The surface this binder covers is a helix near the C-terminus of a bacterial RelE/ParE family toxin from a type II toxin-antitoxin system, along with a neighboring strand and the chain's tail. The binder is a helical miniprotein of 65 residues.

Target sequence: MSRGRKQPSPAAPSPQQAHRQPAFELRYTPDAAADIKALDGSVRNQLRKVLEKKLAIDPEGYGLPLRGSLAGYWKHQFGNHRVVYRIYSQHHVVVVCSVGVRKQGDAEDIYRQLESVAKTGRLAEQLASVLRNLLPKKK

Starting binder sequence: SAKEKLKIPKNVYNILEELAEEPTEESREIYRLIAEYEKTGDEELQQKIIKMLMKAIDELIASHQ

Predicted structure:
């Protein structure tokens, strides 16, 4: 049994310090990729900076956990948008699941749409496929 | 489509089964619930199954080093 080179996110209570771990690998569900492609260029550029400088570095420190039907997911706000993701610390991976706007009470609201996708299993299906590619195949 | 959505829990289960080395009592229960869901289309059962599947996948990923 070999131990992975990636380290889990530190539990250290020092939010001002840069983490000494390698950057998290970013993976995207098909729905997240489509969300990103649909963004205005300026919003997409903002998201790129968020992903590279915040979420890839310290996804727990820059995020807030979601609850209820979205328990296990994390969010990060940038402008009027949210990026929703899951963290797999043992593999040093962040999987981006959705990007959208917060419009409480609106059908286009990111959380309303994501809750529907999560409840039917579409999100689980996409996540399972992404995660399958993370694990080495048994021989 | 409605037919494609009906198959989603089984599709996720098949991936979990592929990744897991051994079936568990929980995986056997999930399999039974999927069969019931495919017969009834019960949305509450669908949500229950998906929560169980996501938990099982997260536990598998966390345990795999």
């Amino acid at each position: 049994m070999s131990r992975g080179r990636k380290q889990p996110s530190p539990a250290a209570p020092s939010p001002q310090q840069a983490h000494r771990q390698p950057a998290f690998e970013l993976r995207y569900t098909p729905d997240a990729a489509a969300d990103i492609k649909a963004l205005d260029g300026s919003v997409r550029n903002q998201l790129r900076k968020v992903l590279e400088k915040k979420l890839a570095i310290d996804p727990e420190g820059y995020g807030l956990p979601l609850r209820g039907s979205l328990a296990g997911y994390w969010k990060h706000q940038f402008g009027n948008h949210r990026v929703v993701y899951r963290i797999y610390s043992q593999h040093h991976v962040v999987v981006v699941c959705s990007v959208g706007v917060r419009k409480q009470g609106d059908a286009e609201d990111i959380y309303r749409q994501l809750e529907s996708v999560a409840k039917t299993g579409r999100l689980a299906e996409q996540l399972a496929s992404v995660l399958r590619n993370l694990l080495p195949k048994k021989k | 489509s409605a037919k494609e959505k009906l198959k989603i829990p089984k599709n996720v289960y098949n991936i979990l089964e592929e990744l897991a080395e051994e079936p568990t009592e929980e995986s056997r229960e999930i399999y039974r619930l999927i069969a019931e869901y495919e017969k009834t289309g019960d949305e509450e059962l669908q949500q229950k199954i998906i929560k169980m599947l996501m938990k099982a996948i997260d536990e598998l990923i966390a345990s795999h080093q």

Every structure and binding effect described here is computed, not measured. Each variant is compared with the reference, the best design so far. Substitutions are always in the binder, and residues numbered above 65 belong to the target.

Q: Would Gln47Asp be predicted to mature affinity?

A: No, predicted affinity erodes sharply. Gln47, in the binder's third helix, rests against target Lys119, and with aspartate no reliable binding arrangement emerges. An acid beside a lysine looks attractive, but the shorter side chain may fail to reach it.

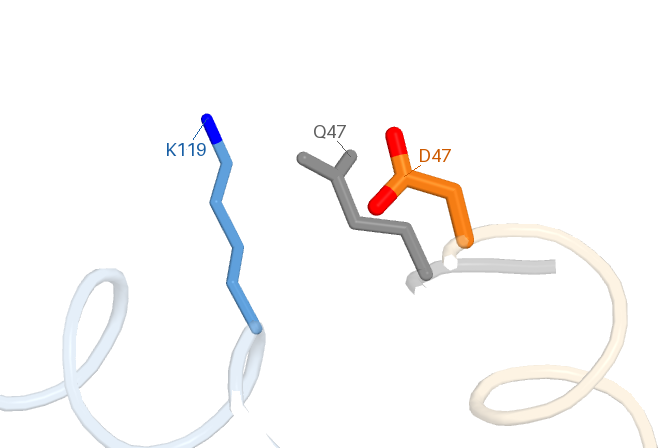
Gln47Asp near target Lys119, with the old side chain gray, the new one orange and target residues blue. These views use one predicted model apiece and draw its polar contacts as dashes; a bond that most other predictions lack is treated as absent in the text.

Q: Does Met54Ile bring about stronger modelled binding than the reference?

A: No, modelled binding weakens greatly. Met54, in the third helix, lies against target Ala124 and Leu127, while the variant cannot be placed with confidence. Isoleucine is also hydrophobic, but its branched shape probably cannot follow flexible methionine into this space.

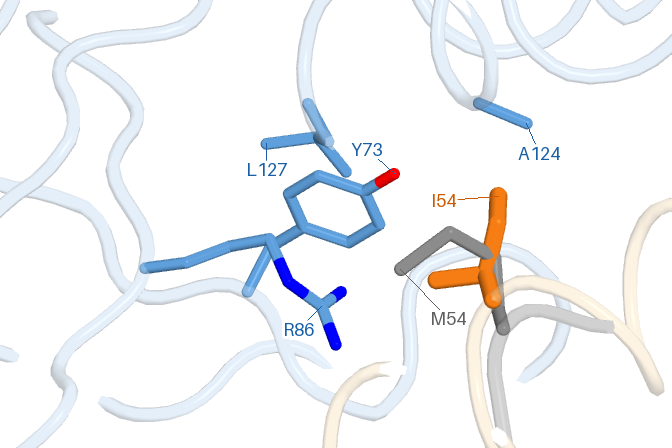
Met54Ile among target Tyr73, Arg86, Ala124 and Leu127.

Q: What would you expect Ile50Thr to do to binding, if anything?

A: Probably weaken it severely. Ile50, also in the third helix, covers target Gly121, and threonine leaves the docking uncertain. Glycine exposes a flat patch of backbone that a smaller, more polar residue may cover poorly.

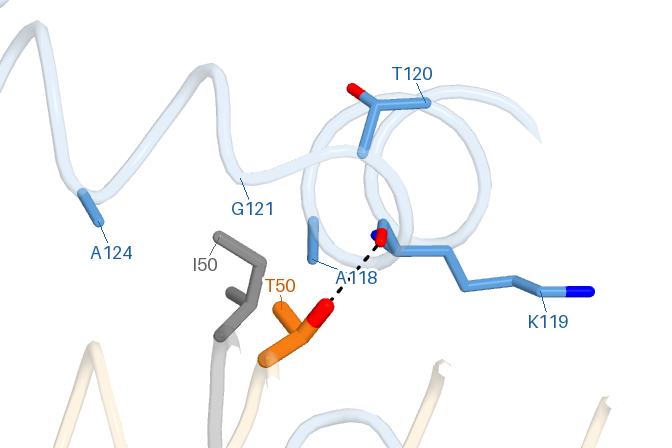
Ile50Thr beside target Thr120, Gly121 and Ala124.

Q: Would Ile15Met count as an affinity-maturing substitution in the predictions?

A: No, computed affinity falls steeply. From the first helix, Ile15 touches target Ala128 and Arg132, whereas methionine keeps only Ala128. Binder Glu18 and Leu19 also lose hold of Arg132, and Gln46 loses its hydrogen bond to target Thr120. New packing elsewhere apparently cannot compensate.

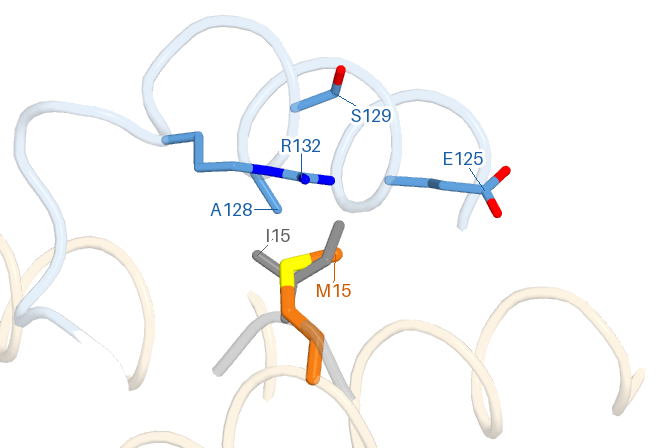
Ile15Met facing target Ala128, Ser129 and Arg132.

Q: Is Leu19Tyr predicted to bind more strongly than the reference?

A: No, predicted binding is much weaker. This first-helix position keeps its contacts with target Arg132 and Leu135 and adds Pro136. However, binder Ile15 leaves Arg132, and Ile61 loses its backbone hydrogen bond to target His91. The larger ring may shift the whole interface.

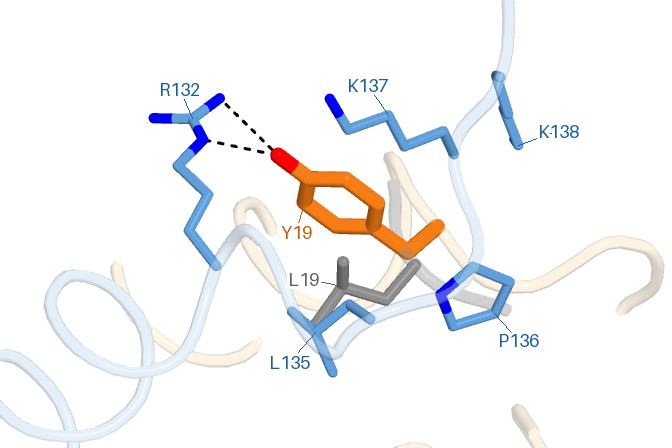
Leu19Tyr with target Arg132, Leu135 and Pro136.

Q: How would you expect Ile15His to affect binding?

A: It probably weakens it greatly. The packing against target Ala128 and Arg132 gives way to an uncertain complex. Since polar histidine and nonpolar methionine both fare badly, isoleucine's shape seems to matter here.

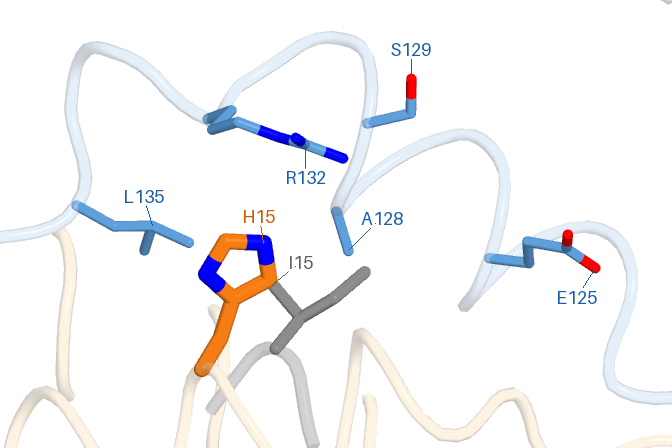
Ile15His near target Glu125, Ala128 and Arg132.

Q: Would Ile57Lys mature the computed affinity?

A: No, computed affinity erodes badly. Ile57, in the third helix, only grazes target Ala128 and Leu131, and the lysine variant finds no convincing fit. Placing a positive charge against this nonpolar patch is probably costly.

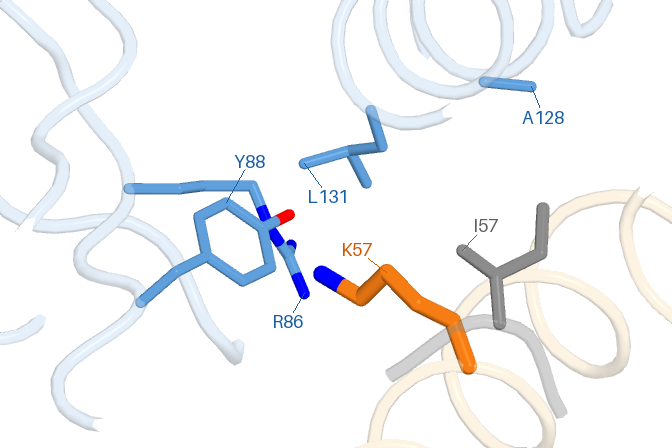
Ile57Lys laid onto the earlier design's pose, with target Arg86, Tyr88, Ala128 and Leu131.

Q: Does Ile8Val give stronger modelled binding?

A: No, modelled binding weakens considerably. Ile8, in the first helix, meets target Gly121, Arg122 and Glu125. Valine, one carbon smaller, misses Arg122, which suggests that reach matters, although the penalty is large for so small a change.

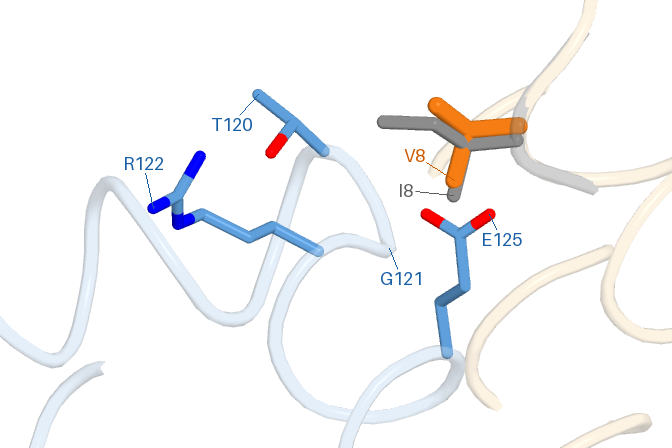
Ile8Val against target Gly121, Arg122 and Glu125.

Q: What do you expect His64Tyr to do to binding strength?

A: Probably strengthen it, and this variant replaces the starting design as the reference. His64, in the binder's closing loop, makes a backbone hydrogen bond to target His91 and touches Leu135. Tyrosine lies against His91, Leu135, Pro136 and Lys138 and hydrogen-bonds to the Pro136 backbone. This broader hold on the tail seems to outweigh binder Leu19 losing contact with Leu135.

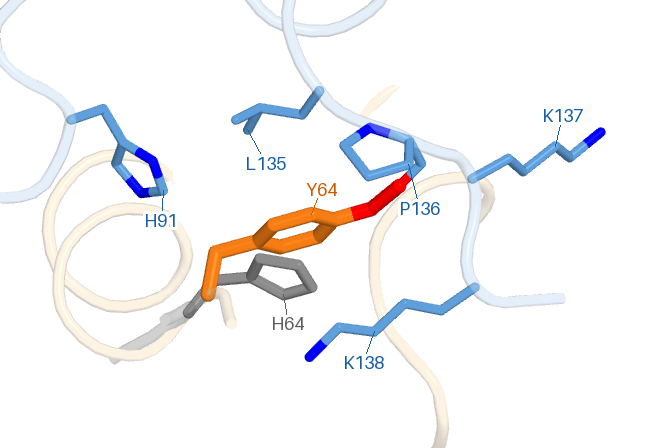
His64Tyr with target His91, Leu135, Pro136 and Lys138.

Q: Would adding Met54Tyr be predicted to mature affinity?

A: No, predicted affinity declines. In the reference, methionine contacts target Arg86, Ala124 and Leu127. Tyrosine instead meets Ala118, Leu123 and Ala124, hydrogen-bonding to both alanine backbones, while binder Gln46 loses its grip on target Thr120. The new bonds apparently do not repay what is displaced.

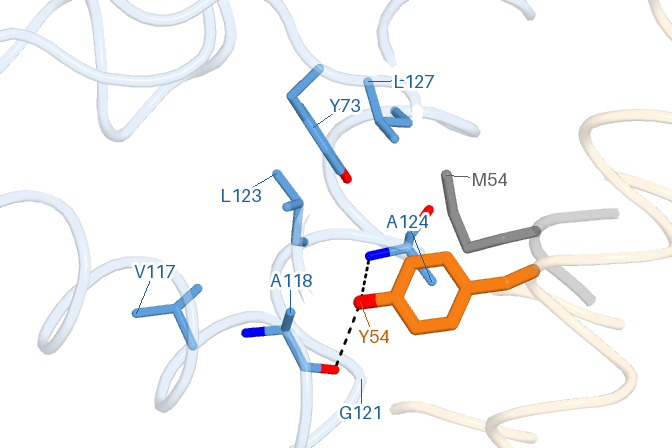
Met54Tyr among target Ala118, Leu123, Ala124 and Leu127.

Q: Does Glu21Asp bring about stronger computed binding than the reference?

A: No; computed binding roughly matches the reference, which is kept. This loop residue touches target Lys138 either way, and aspartate adds a salt bridge to it. An ion pair on a presumably mobile, water-exposed tail may be worth little.

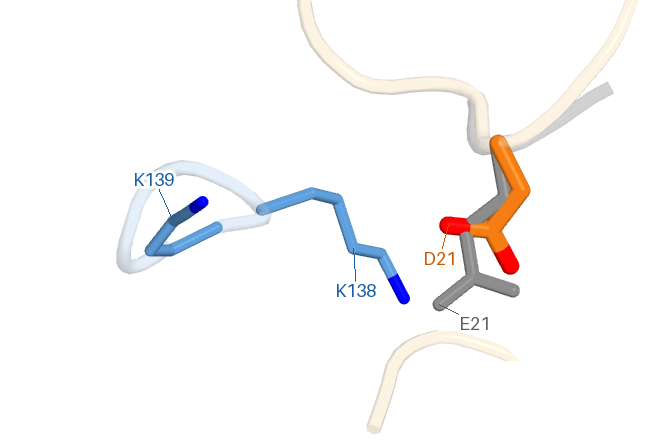
Glu21Asp beside target Lys138 and Lys139.

Q: What effect on binding would you expect from Val12Ala?

A: Probably a large loss. Val12, in the first helix, sits on target Ala124 and Glu125, and with alanine the binder has no dependable placement. Removing two methyl groups likely leaves a gap between the helices.

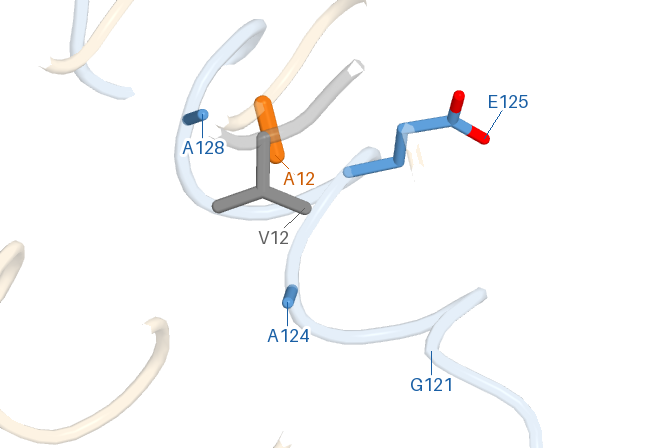
Val12Ala opposite target Ala124 and Glu125.

Q: Would Glu18Gln be considered affinity-maturing in the predictions?

A: No, predicted affinity drops sharply. Glu18, in the first helix, forms a salt bridge with target Arg132, and the glutamine variant yields no trustworthy complex. Glutamine is similar in size but neutral, so the charge appears to be what counts.

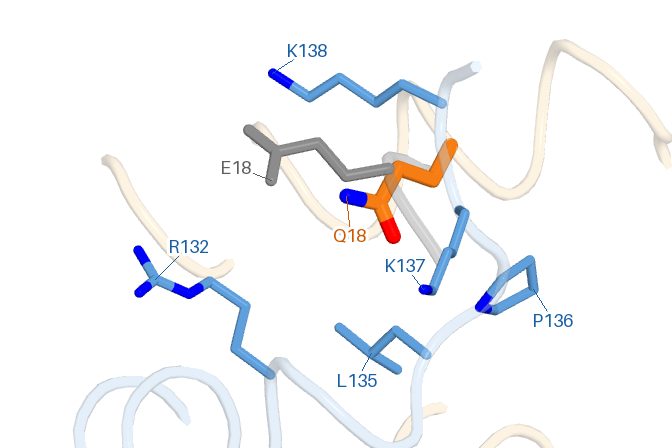
Glu18Gln near target Arg132 and Leu135.

Q: Does Ile57Leu produce stronger modelled binding than the reference?

A: Yes, modelled binding is stronger, and Leu57 joins Tyr64 in the reference. Isoleucine only brushes target Ala124, Ala128 and Leu131, whereas leucine settles against Ala128 and Leu131. Branching farther from the backbone seems to put nonpolar bulk where this patch can use it.

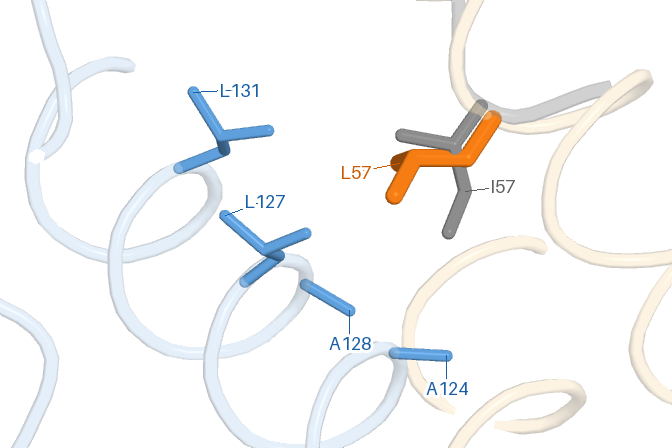
Ile57Leu facing target Ala124, Leu127, Ala128 and Leu131.

Q: What would you expect Lys7Arg to do to binding, if anything?

A: Probably nothing, so the reference stands. Neither side chain makes lasting contact with the target from this first-helix position, and the positive charge is conserved.

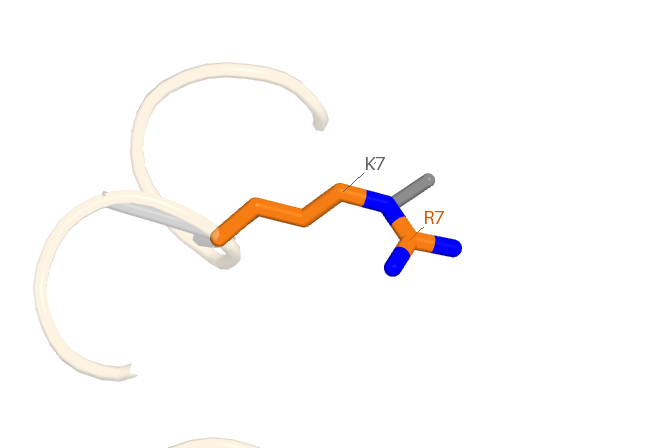
Lys7Arg, with no target residue close enough to be drawn.

Q: Would Gln47Trp be expected to mature affinity?

A: No, predicted affinity stays about flat, and glutamine is retained. Tryptophan keeps the contact with target Lys119 and adds Ser69. Elsewhere, binder Glu21 gains a salt bridge to target Lys138, while Tyr64 parts from target His91. These changes may offset one another.

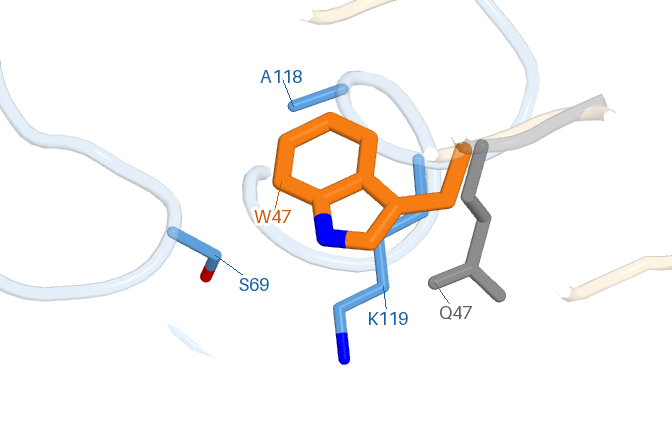
Gln47Trp with target Ser69, Ala118 and Lys119.

The best design overall carries His64Tyr and Ile57Leu, and it is predicted to bind far better than the starting design, with a confidently modelled interface.

Final binder sequence: SAKEKLKIPKNVYNILEELAEEPTEESREIYRLIAEYEKTGDEELQQKIIKMLMKALDELIASYQ

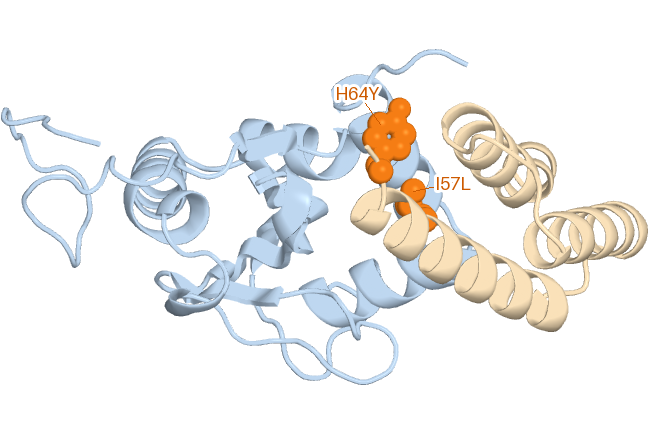
The final complex, with the target pale blue, the binder pale orange, and binder Leu57 and Tyr64 as orange spheres.

The predictions favor a binder that covers the target helix from Gly121 to Arg132 with closely fitted nonpolar side chains: Ile8, Val12 and Ile15 from the first helix, and Ile50, flexible Met54 and Leu57 from the third. They also favor a negative charge at position 18 to pair with target Arg132, leucine over tyrosine at 19, and tyrosine at 64 against target His91 and Leu135. The final model retains polar links from binder Asn11, Gln46 and Asp58 to target Glu125, Thr120 and Arg86, respectively, though no variant tests them directly.

The changes to avoid, according to these predictions, are shrinking the core side chains, making them polar or charged, reshaping positions 15 and 54, neutralizing Glu18 and placing aspartate at 47. Conservative swaps at 7 and 21, or tryptophan at 47, are tolerated but bring no clear gain.